Mutating a minibinder against an Aeromonadaceae GrxB-family glutaredoxin

Target glutaredoxin: MKLYLFDHCPFCVKAMMAAGYAGLKVEYVYLDNHDVAARERMVGYNAVPILEKDDGSFMAESADIVELLMDNSSKTLAPSAFDERISQWQERYQQTLWNLIFPRDVRLPLPEFAKPEAIEYFTRNKTAMLGHSFEQALLETPAHLADMRAALARLDWLLPPSERADKRLGWDDIHFFPTLRNLTMVSGLEFGTRLNAYLDEVSQLTGVALYRDMAC

Starting 72-residue minibinder: MSREEYMKIKEKLYKIADKAEKGDAEAIYQLAQIVLENLTLFSKLFYGNSSDLGLSEEDIHFLRRMFKMAYS

The predicted pose of the binder on its target:
Amino acid sequence: MKLYLFDHCPFCVKAMMAAGYAGLKVEYVYLDNHDVAARERMVGYNAVPILEKDDGSFMAESADIVELLMDNSSKTLAPSAFDERISQWQERYQQTLWNLIFPRDVRLPLPEFAKPEAIEYFTRNKTAMLGHSFEQALLETPAHLADMRAALARLDWLLPPSERADKRLGWDDIHFFPTLRNLTMVSGLEFGTRLNAYLDEVSQLTGVALYRDMAC
Amino acid sequence: MSREEYMKIKEKLYKIADKAEKGDAEAIYQLAQIVLENLTLFSKLFYGNSSDLGLSEEDIHFLRRMFKMAYS
Repeated sequence: MKLYLFDHCPFCVKAMMAAGYAGLKVEYVYLDNHDVAARERMVGYNAVPILEKDDGSFMAESADIVELLMDNSSKTLAPSAFDERISQWQERYQQTLWNLIFPRDVRLPLPEFAKPEAIEYFTRNKTAMLGHSFEQALLETPAHLADMRAALARLDWLLPPSERADKRLGWDDIHFFPTLRNLTMVSGLEFGTRLNAYLDEVSQLTGVALYRDMAC
Repeated sequence: MSREEYMKIKEKLYKIADKAEKGDAEAIYQLAQIVLENLTLFSKLFYGNSSDLGLSEEDIHFLRRMFKMAYS
């Protein structure tokens, strides 16, 4: 099987988490961020992640891909227990997340941004979403860091899987780790002992690397 | 309750979807605002029993596609 991905994309990270946790041999194929036509040829619309199954057929939708990958393994994901807390946290802080992450995504040496055209495509679309430039978002970093420090302080309920009654990776982790993983690209943001233990353990269980060494 | 809320979001998104998918900056900004205003409802499309929302598969697919534009 092959996964067609962006490394930075939270939905793609959900699929990578499932592949790694399942222990499956899945080839990762990183796409150019601007190459919409490649994705349209595979699934008929602009989407990532895309799974190429062993029969050569393609499917999209990260949740469906996660389920398929887990069904091909001896493991199961723990059911969601904190979906409302995760969604409310994301709702409250989503604009802050965008301002911290989008300008930094294109500064990382990621394969989806290897070409200038990919950086231009991403920057045009994401500045349209923000309503201002990446340069302005970066200038406002001290304010966004203050908001995000308060946001992370609200995550005292988030335990590493090994410290939970159900020690399995769960749907809560599939939904939330991709966001917290992206925050590891942000220089000057401290996670504390508990969140660092969470990030390290989920990274180890899934094989998804953190961005700590690339923080900017 | 949730179905009615999703159908209102769908109506708003239908007006701008084609322009946003073609890279129109104002449509993309409007999409982002709709996502921010309704993030909890969008998150439910990807959590648990999305089939319990009373939506057709076509509507779920459309709403998921619009949400993912804001994140890819």

Binder helix 2 lay across target residues Gln90, Glu91, Gln94, Trp98, Ala128 and Met129, while helix 3 and the tail reached target His8, Phe11, Tyr45 and Glu61. All structures and binding effects here were computed, not measured. Each mutant was built on, and compared with, the best design so far (the incumbent).

1. p.Phe67Tyr was worth a look, because it was predicted to impair binding. Both rings rested on target Phe11, and the contacts did not explain why an added hydroxyl should hurt. The starting design remained the incumbent.

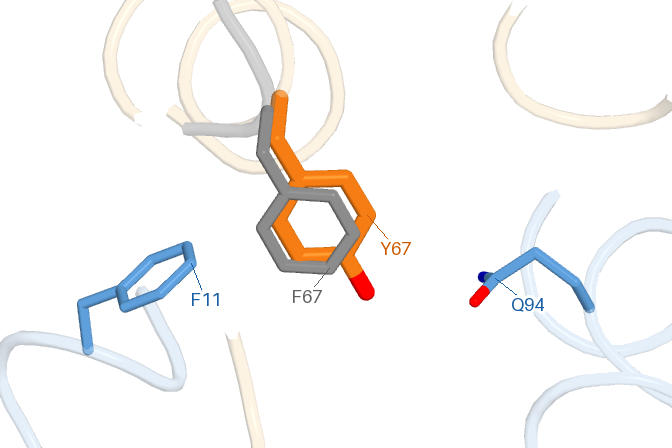
p.Phe67Tyr near target Phe11 and Gln94, with the old side chain gray, the new one orange and target residues blue. These views use one predicted model apiece and draw its polar contacts as dashes; the text counts only contacts that most of the models share.

2. p.Leu39Met was evaluated for its effect on binding, and the computed call was favorable. Methionine kept leucine's contacts with target Gln90, Glu91 and Gln94 and added a backbone hydrogen bond to Glu91. Its flexible, unbranched chain may have let the two helices settle together. Met39 was carried forward.

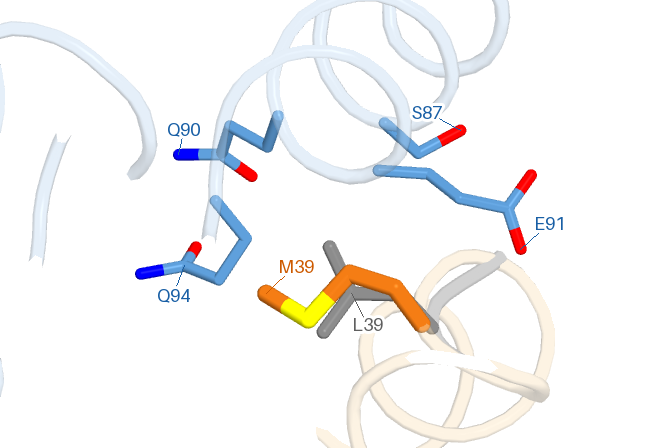
p.Leu39Met beside target Gln90, Glu91 and Gln94.

3. Per the model, p.Leu36Asn with p.Tyr71Gly probably lowered affinity sharply. Binder Leu36 had covered target Gln94, Gln95 and Trp98, and binder Tyr71 had met target Phe11 and Gln94. The mutant docked differently, with Asn36 hydrogen bonding to the backbone of target Met129. Removing two bulky side chains plausibly undermined the original fit, and both mutations were dropped.

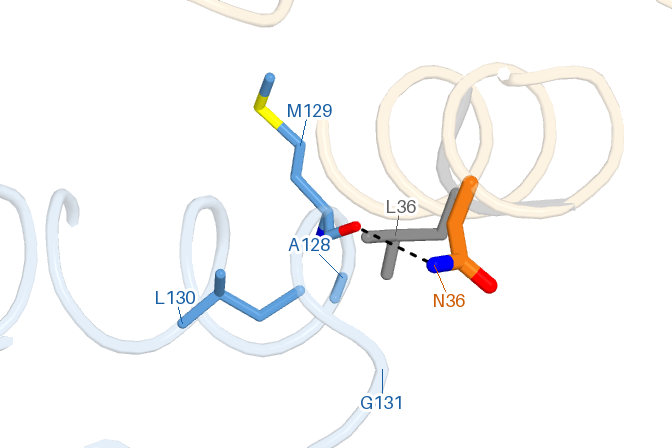
p.Leu36Asn near target Met129 and Leu130, with the old binder overlaid on the new pose.

4. Relative to the incumbent, the mutant with p.Leu36Gln, p.Arg64Lys and p.Arg65Val was predicted to bind far worse, and was discarded. Binder Arg64 had formed a salt bridge with target Glu61, and binder Arg65 had grazed target Tyr45. The mutant could not be placed reliably. A polar replacement for binder Leu36 was again a suspect, though not isolated.

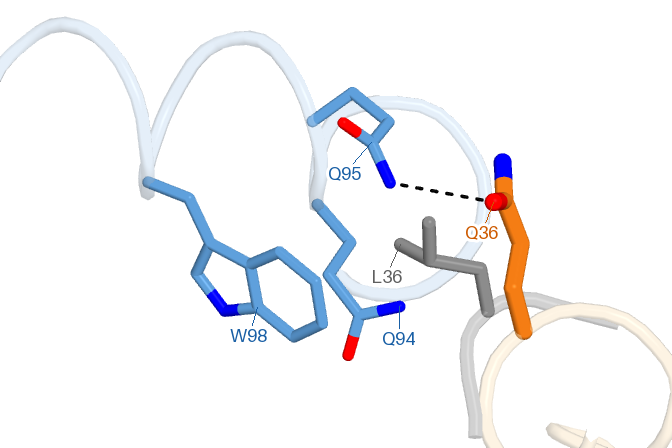
p.Leu36Gln with target Gln94, Gln95 and Trp98.

5. Once p.Met39Lys and p.Phe46Gln went in, the modelled binder held the target much more loosely. The binder shifted, taking position 39 from target Gln90 and Glu91 toward Trp98. Binder Gln46 still met target Phe11, but an amide was presumably a poorer partner for that ring than phenylalanine. Neither mutation was kept.

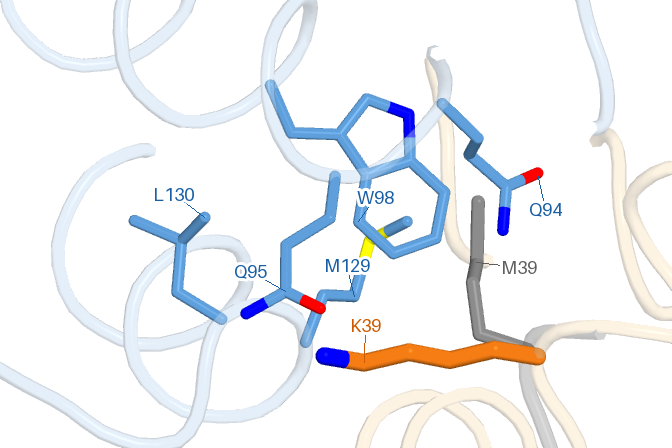
p.Met39Lys near target Gln94 and Trp98, with the old binder overlaid on the new pose.

6. The combination of p.Asn38Arg, p.Phe46Ser and p.His61Lys merited a look, because it severely impaired predicted binding. Binder Ser46 only brushed target Phe11, and neither new positive side chain found a stable partner, whereas binder His61 had leaned on target Tyr45. Lost ring packing was a plausible cause, and the incumbent stayed.

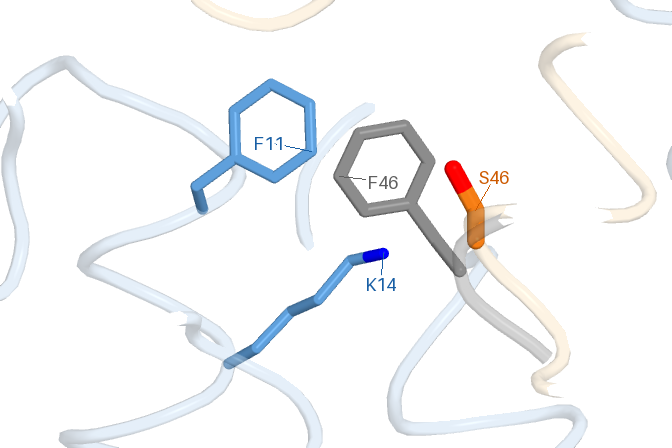
p.Phe46Ser beside target Phe11 and Lys14.

7. p.Ile28Leu and p.Arg64Lys were evaluated together, and the binding prediction was favorable. Binder Leu28 retained target Ala128 and Met129 and also reached Asn125. Binder Lys64 gave up arginine's salt bridge, only skimming target Glu61, while the tail gained a backbone hydrogen bond to target His8. Both mutations were carried forward.

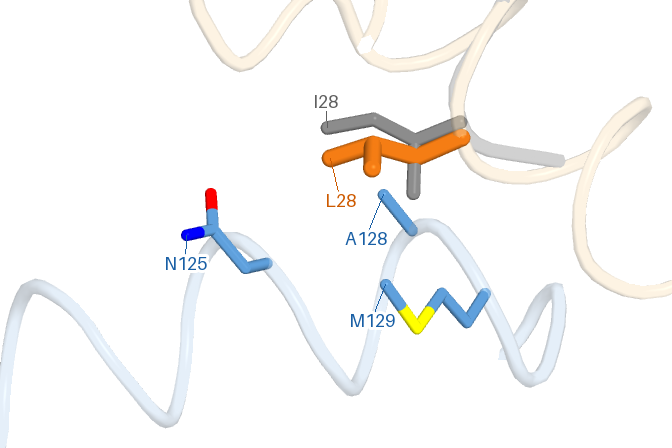
p.Ile28Leu against target Asn125, Ala128 and Met129.

8. According to the model, p.Ala25Leu, p.Leu28Phe and p.Ser72Ala probably cut affinity heavily, and they were dropped. Binder positions 25 and 28 had faced target Ala128, and binder Ser72 had made backbone hydrogen bonds to target His8 and Asn33. Two enlarged side chains may have crowded the target helix, but no trustworthy complex emerged to show it.

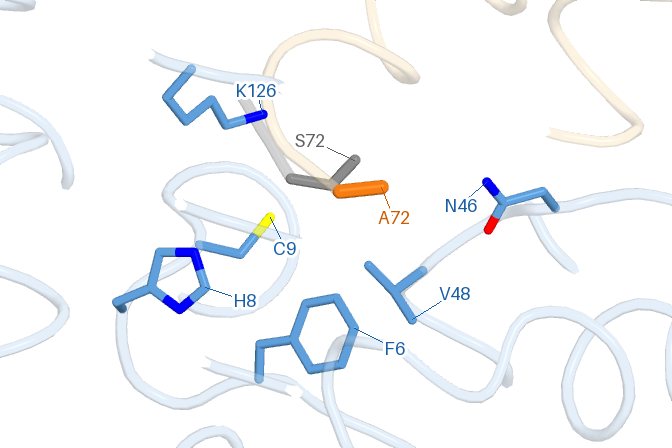
p.Ser72Ala near target Phe6, His8 and Val48.

9. Against the incumbent, p.Leu28Ile was expected to bind far worse. This reversion lost target Asn125, along with more distant contacts to target Trp98, Tyr45 and His8. Because binder Lys64 stayed, it isolated the value of Leu28, which was retained. Branching one carbon farther from the backbone apparently suited this patch.

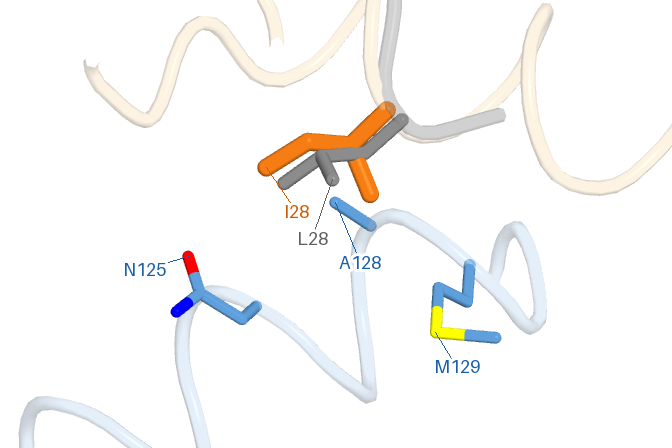
p.Leu28Ile against target Asn125, Ala128 and Met129.

10. With p.Thr40Val in place, the binder was predicted to bind about as before. Valine lost threonine's side-chain hydrogen bond to target Glu91, kept the backbone one, and nestled against target Ser87, Gln88 and Glu91. The trade seemed even, and the incumbent stood.

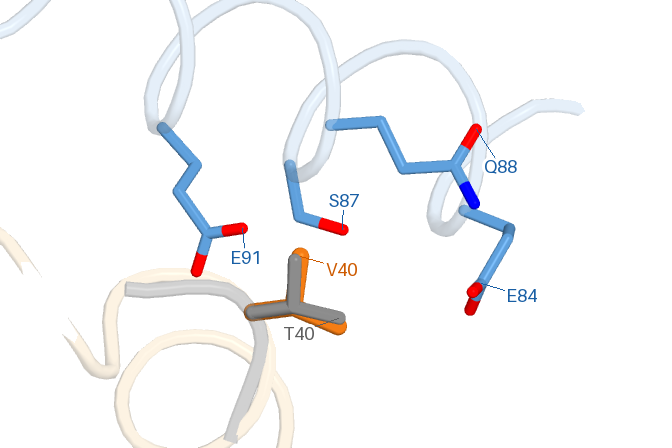
p.Thr40Val beside target Ser87, Gln88 and Glu91.

11. The set of p.Thr40Val, p.Tyr71Phe and p.Ser72Gln was worth a look, because it improved computed binding. Binder Phe71 lost the hydrogen bond to target Gln94 but stayed against Pro10, Phe11, Gln94 and Trp98. The longer binder Gln72 kept serine's contacts and reached target Val48, hydrogen bonding to its backbone. Since Val40 alone had been neutral in the binder, the other two probably contributed, though neither was isolated. All three were carried forward.

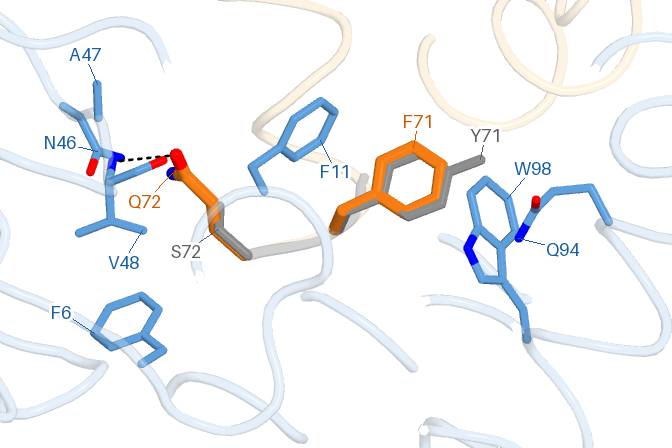
p.Ser72Gln and p.Tyr71Phe among target Phe6, Phe11, Val48, Gln94 and Trp98.

12. p.Leu28Ala, p.His61Met and p.Phe67Asp were assessed jointly, and the computed call on binding was strongly unfavorable. No dependable placement was found. Shrinking the side chain facing target Met129, removing a ring from target Tyr45 or putting a charge beside target Phe11 could each have hurt. None was kept.

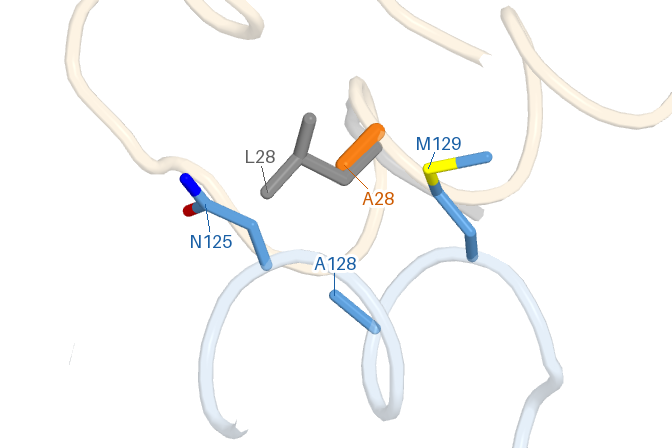
p.Leu28Ala with target Asn125, Ala128 and Met129.

13. Per the model, p.Met69Phe probably left affinity about unchanged. The ring only grazed target Asn46, Tyr121, Asn125 and Lys126, and the backbone hydrogen bond to Lys126 passed from binder position 69 to Ala70. The ring apparently found little to grip, and the binder kept Met69.

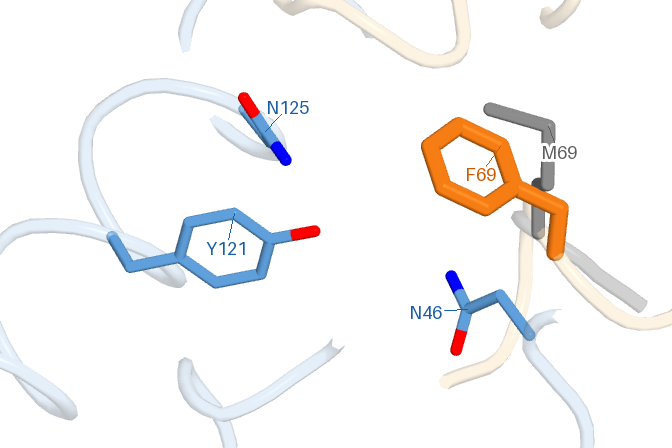
p.Met69Phe near target Asn46, Tyr121 and Asn125.

14. Relative to the incumbent, p.Leu31Tyr with p.Phe67Val was predicted to bind about the same. Binder Tyr31 turned a glancing contact with target Met129 into a fuller one, while binder Val67 lost hold of target Phe11. Gain and loss may have cancelled, and the pair was not retained.

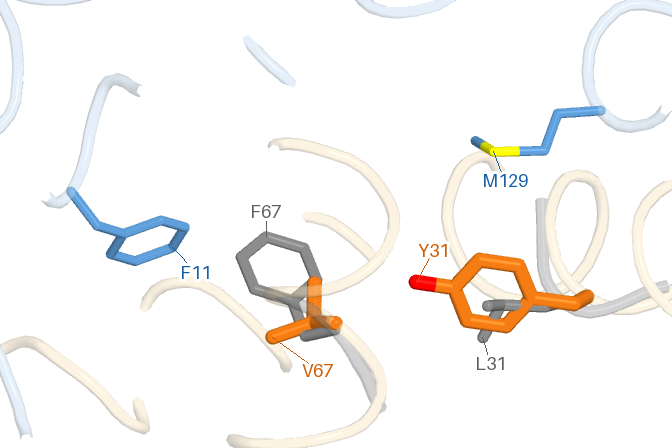
p.Leu31Tyr and p.Phe67Val with target Met129 and Phe11.

15. Once p.Ala70Tyr was introduced, the binder was expected to bind more loosely. Alanine had touched target Trp98, and tyrosine added Phe102 and Met129. However, binder Ala32 lost target Trp98 and binder Gln72 lost target Phe6, suggesting that the large ring displaced other contacts. The binder kept Ala70.

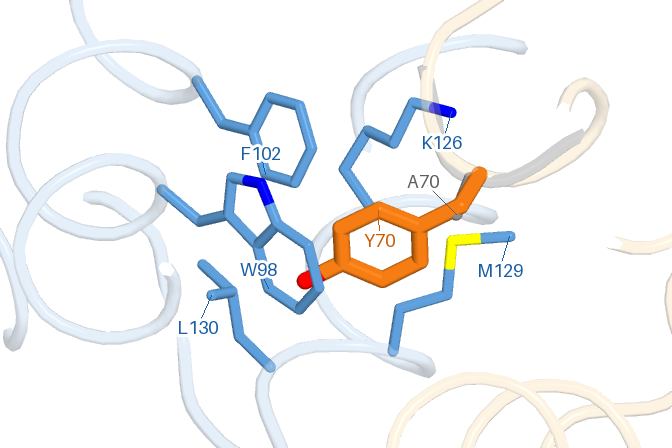
p.Ala70Tyr among target Trp98, Phe102 and Met129.

The best design was mutant 11, predicted to bind far better than the start, with a confidently modelled interface. It carried p.Ile28Leu, p.Leu39Met, p.Thr40Val, p.Arg64Lys, p.Tyr71Phe and p.Ser72Gln.

Final sequence: MSREEYMKIKEKLYKIADKAEKGDAEALYQLAQIVLENMVLFSKLFYGNSSDLGLSEEDIHFLKRMFKMAFQ

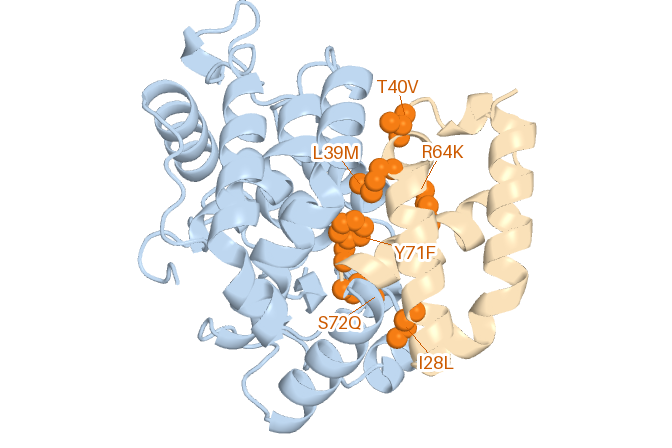
The final complex, with the target pale blue, the binder pale orange and side chains differing from the start as orange spheres.

On binder helix 2, the predictions favored nonpolar side chains of particular shapes: leucine over isoleucine at 28, against target Asn125, Ala128 and Met129, and methionine over leucine at 39, against target Gln90, Glu91 and Gln94. The best design also kept binder Leu36 on target Trp98 and binder Phe46 on target Phe11, while position 40 accepted threonine or valine.

On helix 3 and the tail, they favored phenylalanine over tyrosine at 67, alanine over tyrosine at 70, and Phe71 together with Gln72, which paired ring packing with a hydrogen bond to the target backbone. They argued against polar replacements at binder positions 36 and 46 and extra bulk at 25 and 28, although those warnings came only from combined mutations.